# Designing a nanobody against ribonuclease VapC

Target, bacterial ribonuclease VapC: MIIADTNIFLAVLLEEPEREALIRLTSGEIVVAPEVLPYEMGNALSALVKKGRIVEDDAGRVLHYARQIPVQLKPVDIAVALSIAVSAGIYAYDAYFIQTALSFRCPLLTLDRRMRQVAQEVGVEVMEVVL

Starting binder, a nanobody (VHH) of 124 residues: EVQLVESGGGLVQPGGSLRLSCAASGFKFDVYAMSWVRQAPGKGLEWVAVIRGFVDTTDYVDSVKGRFTISRDNAKKSLYLQMNSLRAEDTAVYYCARVRATRSPFSPFKVEVRGQGTLVTVSS

This is the structural model for those sequences.
Amino acid sequence: MIIADTNIFLAVLLEEPEREALIRLTSGEIVVAPEVLPYEMGNALSALVKKGRIVEDDAGRVLHYARQIPVQLKPVDIAVALSIAVSAGIYAYDAYFIQTALSFRCPLLTLDRRMRQVAQEVGVEVMEVVL
Amino acid sequence: EVQLVESGGGLVQPGGSLRLSCAASGFKFDVYAMSWVRQAPGKGLEWVAVIRGFVDTTDYVDSVKGRFTISRDNAKKSLYLQMNSLRAEDTAVYYCARVRATRSPFSPFKVEVRGQGTLVTVSS
């Protein structure tokens, strides 16, 4: 069981350089994420269209394939996540993923260096991504 | 300055109990995972237990499961180890440690800071 943040899904679906390593790391794993994941995906895709990184048809296609990925969405303990965010100086959305990893005692998969640092400090194993 | 000061060690008979304490200062205690590690005479450091930040989830080395309980009090910046059903093999210097998680199967938590230790002797 592993917790994957939003950027993991986007890196795979948008075929970023990390794609093959991320597929290998998640192969045979139960992938878990907090319930906010679909909303973060929508927000990220709309931003990419605004920046001209992808076109509108690509955003719709990516969302279609994202919904087919088997992910167990978990409720968030918002009080604990807020405490993490305030104490560690990170956004609440990042703290939801760390809180989920703490609750399920499973490793976090993220490409974000600050999330890695905070996760390791609170005692969450972070998976290494090697290109 | 980060400091960890252990106390509560001593001589105890097999089957007995001890409670170790650790006073922490100089850092945001509630953020960090904390561990007890031990060193038996002539041996290397052995990880014993961890308690994670915020949610207080714990893990133990198999040899102490069901006998030892790690706990923390964030308000007092204190870490504890309740040791029950002690055995001669538990004889060691016990260290309070601030740790971070790693991917190592042999050392799942890297010690960043530790105290001077407290001696636990289990003997008839």
């Amino acid at each position: 069981m592993i917790i994957a943040d939003t950027n993991i899904f986007l890196a795979v679906l948008l075929e970023e350089p990390e794609r093959e390593a991320l597929i290998r790391l998640t192969s045979g794993e139960i992938v878990v994420a907090p319930e906010v994941l679909p909303y973060e995906m929508g927000n990220a895709l709309s931003a990419l269209v605004k920046k001209g990184r992808i076109v509108e048809d690509d955003a719709g296609r990516v969302l279609h394939y994202a919904r087919q990925i088997p992910v167990q969405l978990k409720p968030v303990d918002i009080a604990v996540a807020l405490s993490i965010a305030v104490s560690a100086g990170i956004y609440a959305y990042d703290a939801y993923f760390i809180q989920t990893a703490l609750s399920f005692r499973c490793p976090l998969l993220t490409l974000d260096r600050r999330m890695r640092q905070v996760a390791q400090e609170v005692g969450v194993e972070v998976m290494e991504v090697v290109l | 300055e980060v400091q960890l000061v252990e106390s509560g060690g001593g001589l105890v008979q097999p089957g007995g109990s001890l409670r170790l304490s650790c006073a922490a200062s100089g850092f945001k205690f509630d953020v960090y995972a904390m561990s007890w590690v031990r060193q038996a005479p002539g041996k290397g450091l052995e990880w014993v237990a961890v308690i994670r930040g915020f949610v207080d989830t714990t893990d133990y080395v198999d040899s102490v499961k069901g006998r030892f309980t790690i706990s923390r009090d964030n308000a007092k910046k204190s870490l504890y180890l309740q040791m029950n059903s002690l055995r001669a093999e538990d004889t060691a210097v016990y260290y309070c440690a601030r740790v971070r998680a790693t991917r190592s199967p042999f050392s799942p938590f890297k010690v960043e800071v530790r105290g001077q230790g407290t001696l636990v002797t289990v003997s008839s």

The site on VapC spans helical residues from Val80 to Ala88, at Leu102 and Ser103, and from Gln117 to Val122, together with loop residues Arg105 and Gly123 to Glu125. The starting nanobody meets it with all three of its binding loops, CDR1, CDR2 and CDR3. Numbering is sequential along each chain and follows no antibody scheme.

Nothing here is measured: structures and binding effects alike are computed predictions. Each round makes substitutions in the incumbent, the best design so far, and is judged against it.

## Round 1: F54T, V55F, R100S

Next to the incumbent, the variant with F54T, V55F and R100S is predicted to bind far worse. In the starting binder, Phe54 lies against target Ser83, Ile84, Ser87 and Val122, Val55 touches target Leu102, and Arg100 hydrogen bonds to target Gln120. The variant cannot be placed reliably. Losing the ring from a largely nonpolar patch is a plausible cause, though any of the substitutions could contribute.

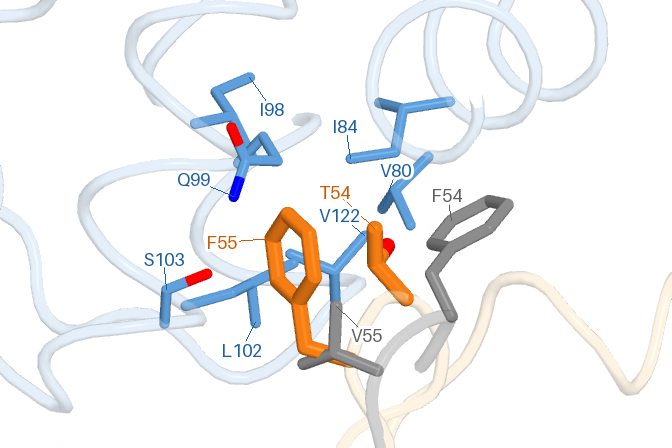
F54T and V55F laid onto the earlier pose, with old side chains gray, new ones orange and target residues, including Ile84, Leu102 and Val122, blue. Dashes in these pictures mark polar contacts in a single prediction; the text follows the consensus of the predictions, so the two can differ.

## Round 2: A33Y, T57L, T102R

The binder is changed by A33Y, T57L and T102R, and what follows is a severe impairment of predicted binding. Binder Ala33 makes a backbone-to-backbone hydrogen bond with target Glu121, while Thr57 rests on target Arg105 and Thr102 grazes target Glu125. No dependable pose emerges afterward. Backbone pairing brings chains close, so tyrosine may lack room at position 33.

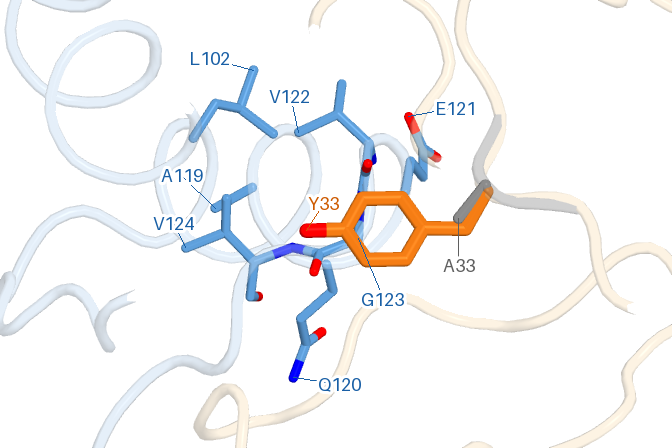
A33Y laid onto the earlier pose, beside target Gln120 to Val124.

## Round 3: V31M, T57F

On the computed evidence, V31M with T57F is a large loss for binding. Both enlarge small, branched binder residues: Val31 in CDR1 sits on target Ser87, and Thr57 in CDR2 on target Arg105. Crowding is possible, but the variant's placement is too uncertain to show it.

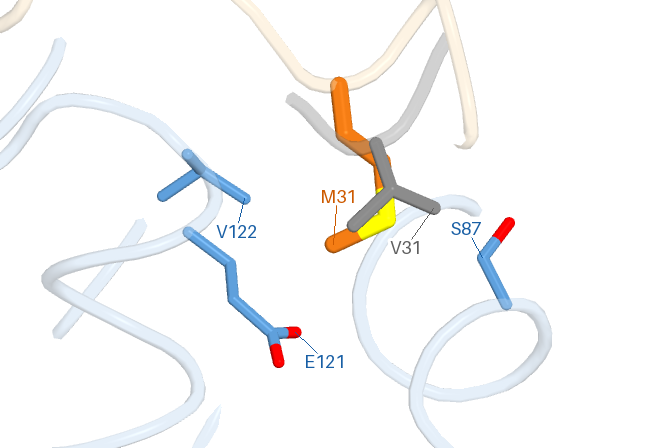
V31M near target Ser87, Glu121 and Val122.

## Round 4: F54N

F54N leaves the nanobody a much weaker binder in the prediction. A small polar amide replaces the CDR2 ring that covers target Ile84, Val122 and the neighboring serines, and no credible pose remains. This substitution stands alone, which suggests that nonpolar cover at position 54 helps anchor the interface.

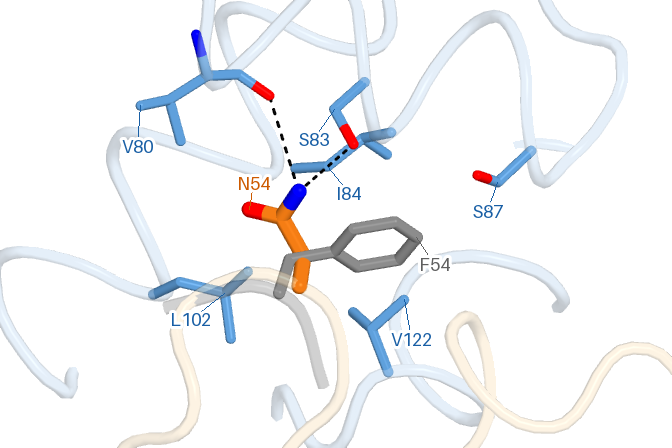
F54N among target Ser83, Ile84, Ser87 and Val122.

## Round 5: V31L, R52F

With V31L and R52F, the modelled complex is about as tight as the incumbent's. Binder Leu31 contacts target Ala88 and Val122 in place of Ser87. Binder Phe52 lies on target Arg105 and Gly123, giving up arginine's contact with target Leu102 and its hydrogen bond to the Gly123 backbone. Binder Gly53 also loses its backbone bond to target Val122, and Phe54 its contact with target Ser87. The new packing may offset these losses. Neither substitution is kept.

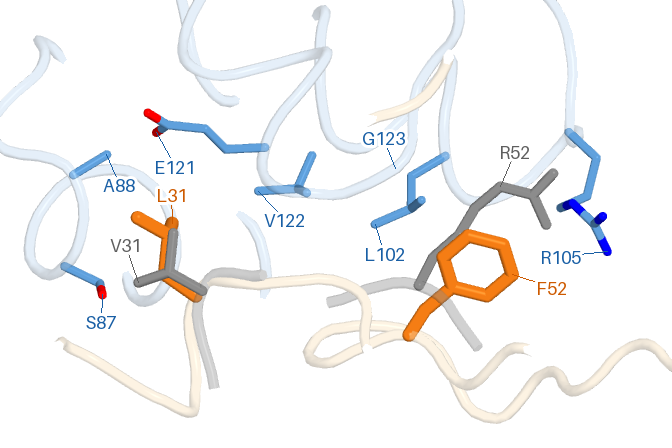
R52F and V31L with target Ala88, Arg105, Val122 and Gly123.

## Round 6: G53L, T57I, T58V

Compared with the incumbent, the variant with G53L, T57I and T58V is expected to bind far worse. Binder Gly53 pairs with the backbone of target Val122, and both threonines lie by target Arg105, Thr58 only marginally. The variant has no trustworthy pose. Leucine may crowd the backbone pairing, and the lost hydroxyls may matter beside a charged residue.

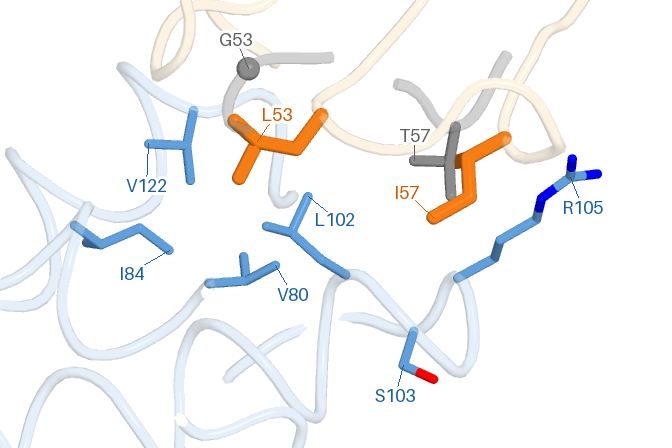
G53L and T57I near target Leu102, Arg105 and Val122.

## Round 7: V31I, T102L, R103G

The binder takes V31I, T102L and R103G, and predicted binding improves. Its Ile31 stays on target Ser87. In CDR3, binder Leu102 packs against target Gln120, where threonine only brushed Glu125, and Gly103 gives up arginine's salt bridge to target Glu125 and its packing along Glu125 to Met127.

Elsewhere, binder Thr57 gains a hydrogen bond to the backbone of target Leu102, while Lys28 loses one to that of target Ser87. The new contacts apparently outweigh the lost ones, but no single substitution can be credited. All three carry forward.

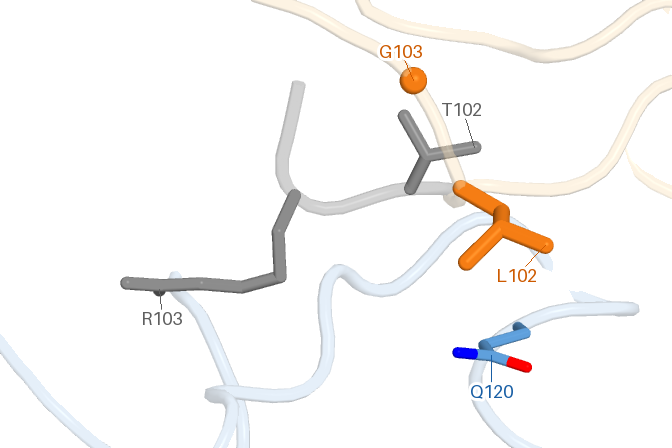
R103G and T102L near target Gln120, with the old binder laid onto the new pose.

## Round 8: F54L, V99I

As modelled, F54L with V99I is a heavy loss for binding. Binder Leu54 still reaches target Ile84 and Val122 but misses Ser83 and Ser87, while position 99 hardly meets the target in either form. Binder Phe109 loses its contact with target Gly123, although Lys28 regains its hydrogen bond. Alongside round 4, this suggests that position 54 needs the ring's breadth as well as its nonpolar character.

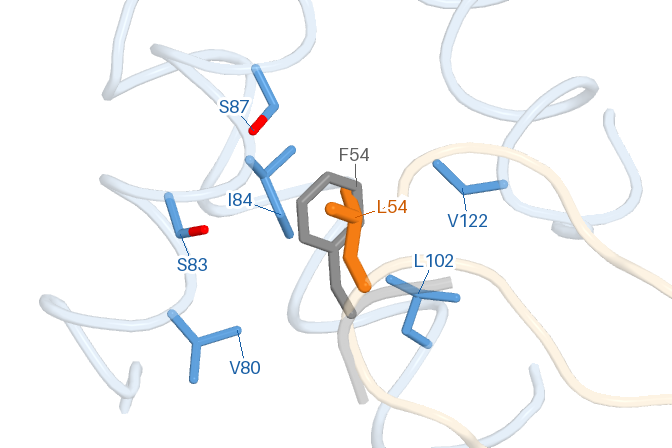
F54L among target Ser83, Ile84, Ser87 and Val122.

## Round 9: Y32F, A33K, F109Y

Y32F, A33K and F109Y are predicted to leave a far weaker binder. In the incumbent, Tyr32 and Ala33 both engage target Glu121, and Phe109 rests on target Gly123. The variant finds no reliable position. Lysine might seem a good partner for glutamate, but Ala33 bonds through its backbone, which a long side chain could obstruct. The hydroxyl changes may also contribute.

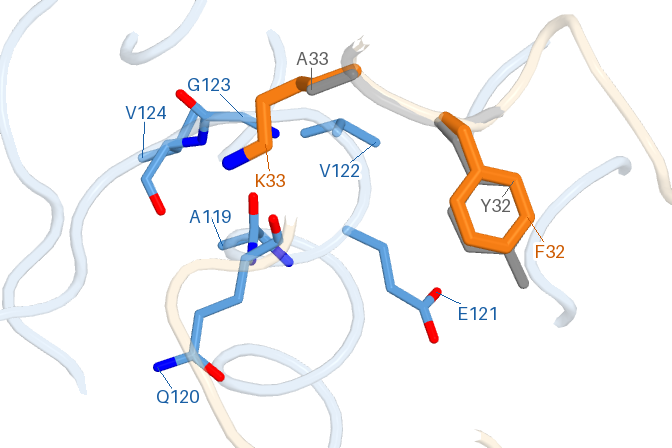
A33K and Y32F laid onto the earlier pose, beside target Ala119 to Val124.

## Round 10: D30H, G103R

With D30H and G103R, the computed complex is tighter than the incumbent's. Neither old residue has a steady contact with VapC. Binder His30 now hydrogen bonds to target Ser87, and the restored Arg103 pairs its positive charge with target Glu125. Either could account for the gain, and both carry forward.

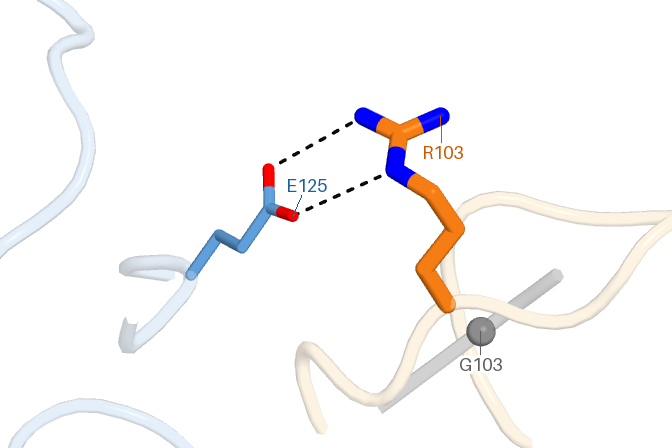
G103R with target Glu125.

## Round 11: I31Y

Next to the incumbent, the I31Y variant is predicted to bind better. Binder Ile31 packs only against target Ser87, whereas Tyr31 also covers Ala88, Glu121 and Val122 and hydrogen bonds to Glu121. Binder Lys28 recovers its bond to the target Ser87 backbone as His30 loses its own bond to that residue. A ring with a polar tip seems well suited to bridging these two helices. Tyr31 is kept.

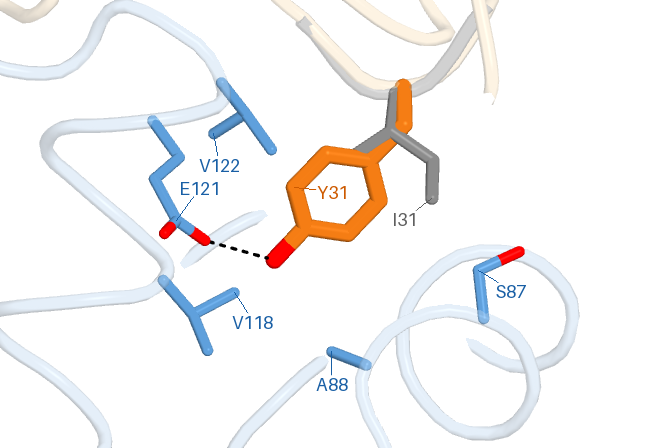
I31Y among target Ser87, Ala88, Glu121 and Val122.

## Round 12: Y31I, F106G

The binder is changed by Y31I and F106G, and modelled binding is impaired. Its residue 31 retreats to target Ser87 alone, and position 106 has no steady contact before or after. Binder Lys28 loses its hydrogen bond, while His30 bonds to target Ser87 again and Arg100 gains a salt bridge with target Glu121. Given round 11, removing tyrosine is the likely cause.

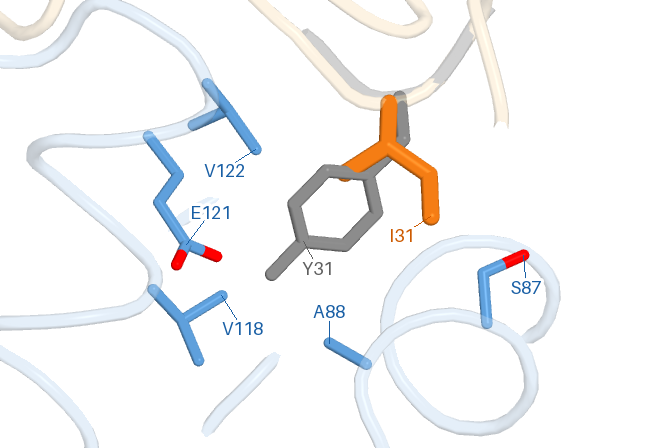
Y31I among target Ser87, Ala88, Glu121 and Val122.

## Round 13: Y32E, R103S

By the prediction, Y32E with R103S is a major loss for binding. Y32E puts a negative charge where a ring lay against target Glu121, and R103S removes the positive partner of target Glu125. Both plausibly suit this acidic stretch poorly, though there is no firm pose to confirm it.

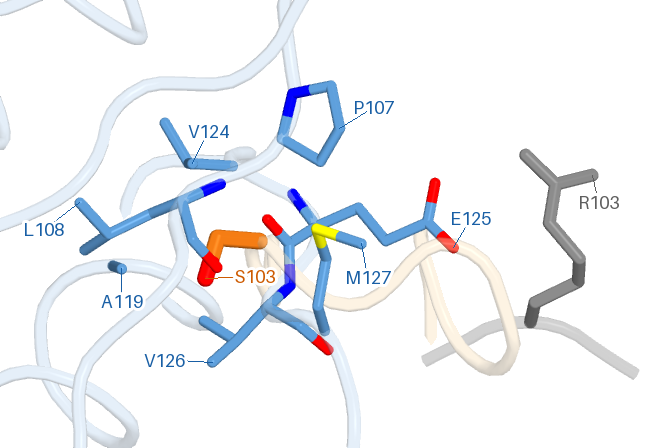
R103S laid onto the earlier pose, near target Val124 to Met127.

## Round 14: A33R

A33R is expected to leave a much weaker binder. The incumbent's backbone bond from Ala33 to target Glu121 gives way to an uncertain placement of the whole nanobody. Position 33 is isolated here, and lack of space would explain the arginine, lysine and tyrosine results alike.

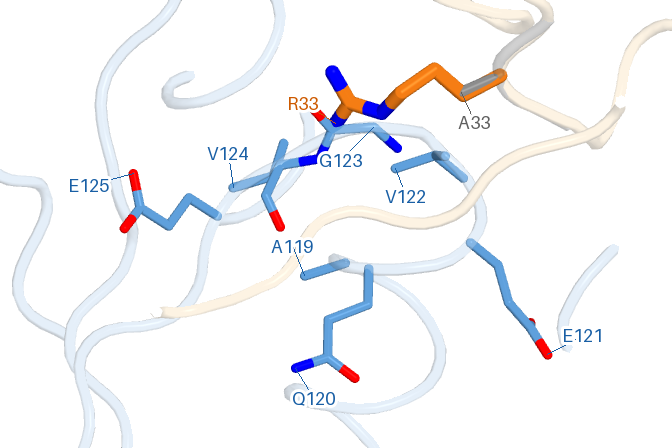
A33R laid onto the earlier pose, beside target Ala119 to Glu125.

## Round 15: Y31V, V55M, L102V

With Y31V, V55M and L102V, the predicted complex is less tight than the incumbent's. Binder Val31 only skims the surface that tyrosine covered, and Val102 trades a faint contact with target Gln120 for one with Glu125. Binder Met55 extends beyond target Leu102 to Val80, Gln99 and Ser103, but Lys28 and Thr57 lose their bonds to the target backbone, and Arg52 leaves target Arg105. Methionine's wider reach apparently does not compensate.

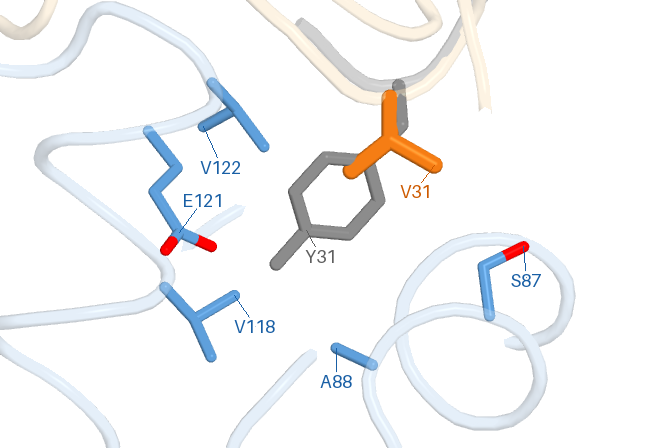
Y31V near target Ser87, Glu121 and Val122.

## Round 16: Y31P, R103H

Against the incumbent, the variant with Y31P and R103H is computed to bind far worse. Binder Pro31 scarcely reaches the target, and Lys28 loses its hydrogen bond. Binder His103 hydrogen bonds to target Glu125 and packs against it and Met127, but the salt bridge is gone. Proline may also constrain CDR1 unfavorably.

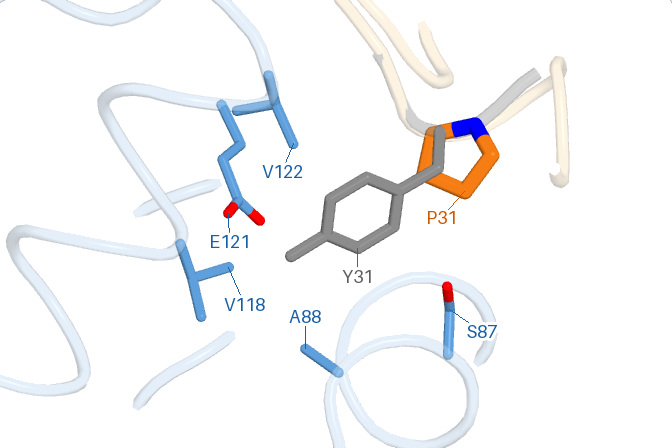
Y31P near target Ser87, Glu121 and Val122.

## Round 17: Y31W

The binder takes Y31W, and predicted binding declines. Its Trp31 still covers target Ser87, Ala88 and Val122 and hydrogen bonds to Glu121, but no longer packs against that glutamate. Binder Lys28 also loses its bond to target Ser87. The larger ring probably fits less closely despite similar chemistry, and Tyr31 stays.

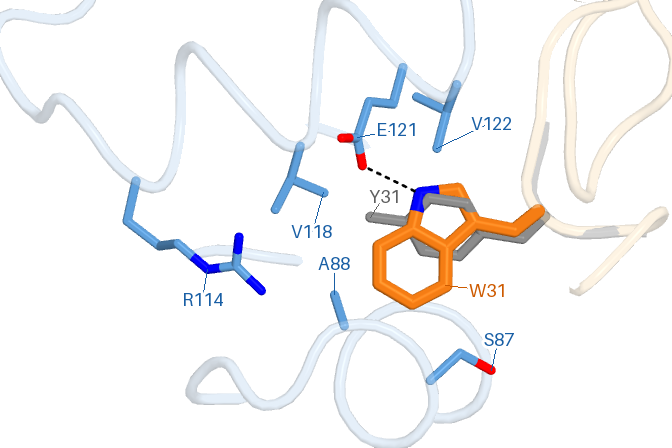
Y31W among target Ser87, Ala88, Glu121 and Val122.

## The final design

The best design comes from round 11: EVQLVESGGGLVQPGGSLRLSCAASGFKFHYYAMSWVRQAPGKGLEWVAVIRGFVDTTDYVDSVKGRFTISRDNAKKSLYLQMNSLRAEDTAVYYCARVRALRSPFSPFKVEVRGQGTLVTVSS

It differs from the start by D30H, V31Y and T102L, and is predicted to bind far better, with a confidently modelled interface.

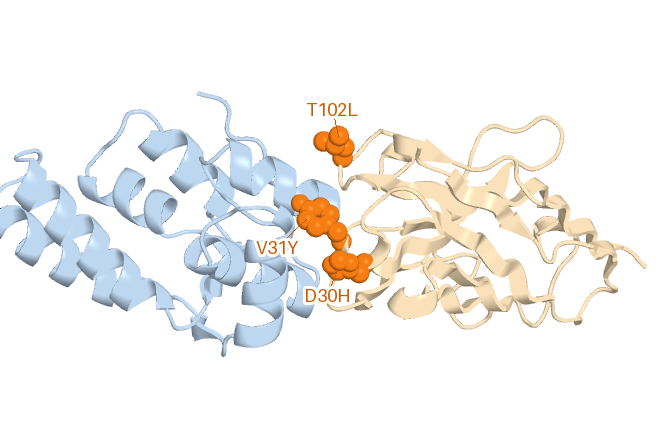
The final complex, with VapC pale blue, the binder pale orange and side chains that differ from the start as orange spheres.

## What VapC wants from a binder

The predictions favor aromatic side chains over target Ser87 and Val122: phenylalanine at binder position 54, which also covers target Ile84, and tyrosine at 31, which also hydrogen bonds to target Glu121. Beside them, binder Ala33, Gly53 and Ala101 pair backbone to backbone with target Glu121, Val122 and Gln120. Position 33 is best kept small, and probably 53 as well.

Around this core, the favored design uses polar and charged partners. Binder Arg103 meets target Glu125, Arg100 meets Gln120, and Thr57, Thr58 and Asp59 gather at target Arg105. Binder Lys28 and Arg52 bond to the target backbone. The Arg103 salt bridge looks useful but not essential, since round 7 improves without it.

The predictions argue most directly against asparagine at binder position 54, arginine at 33, and isoleucine or tryptophan in place of Tyr31. From combined substitutions only, they also discourage other small residues at 54, other bulky ones at 33, proline at 31, an acid at 32 and nonpolar replacements for Thr57.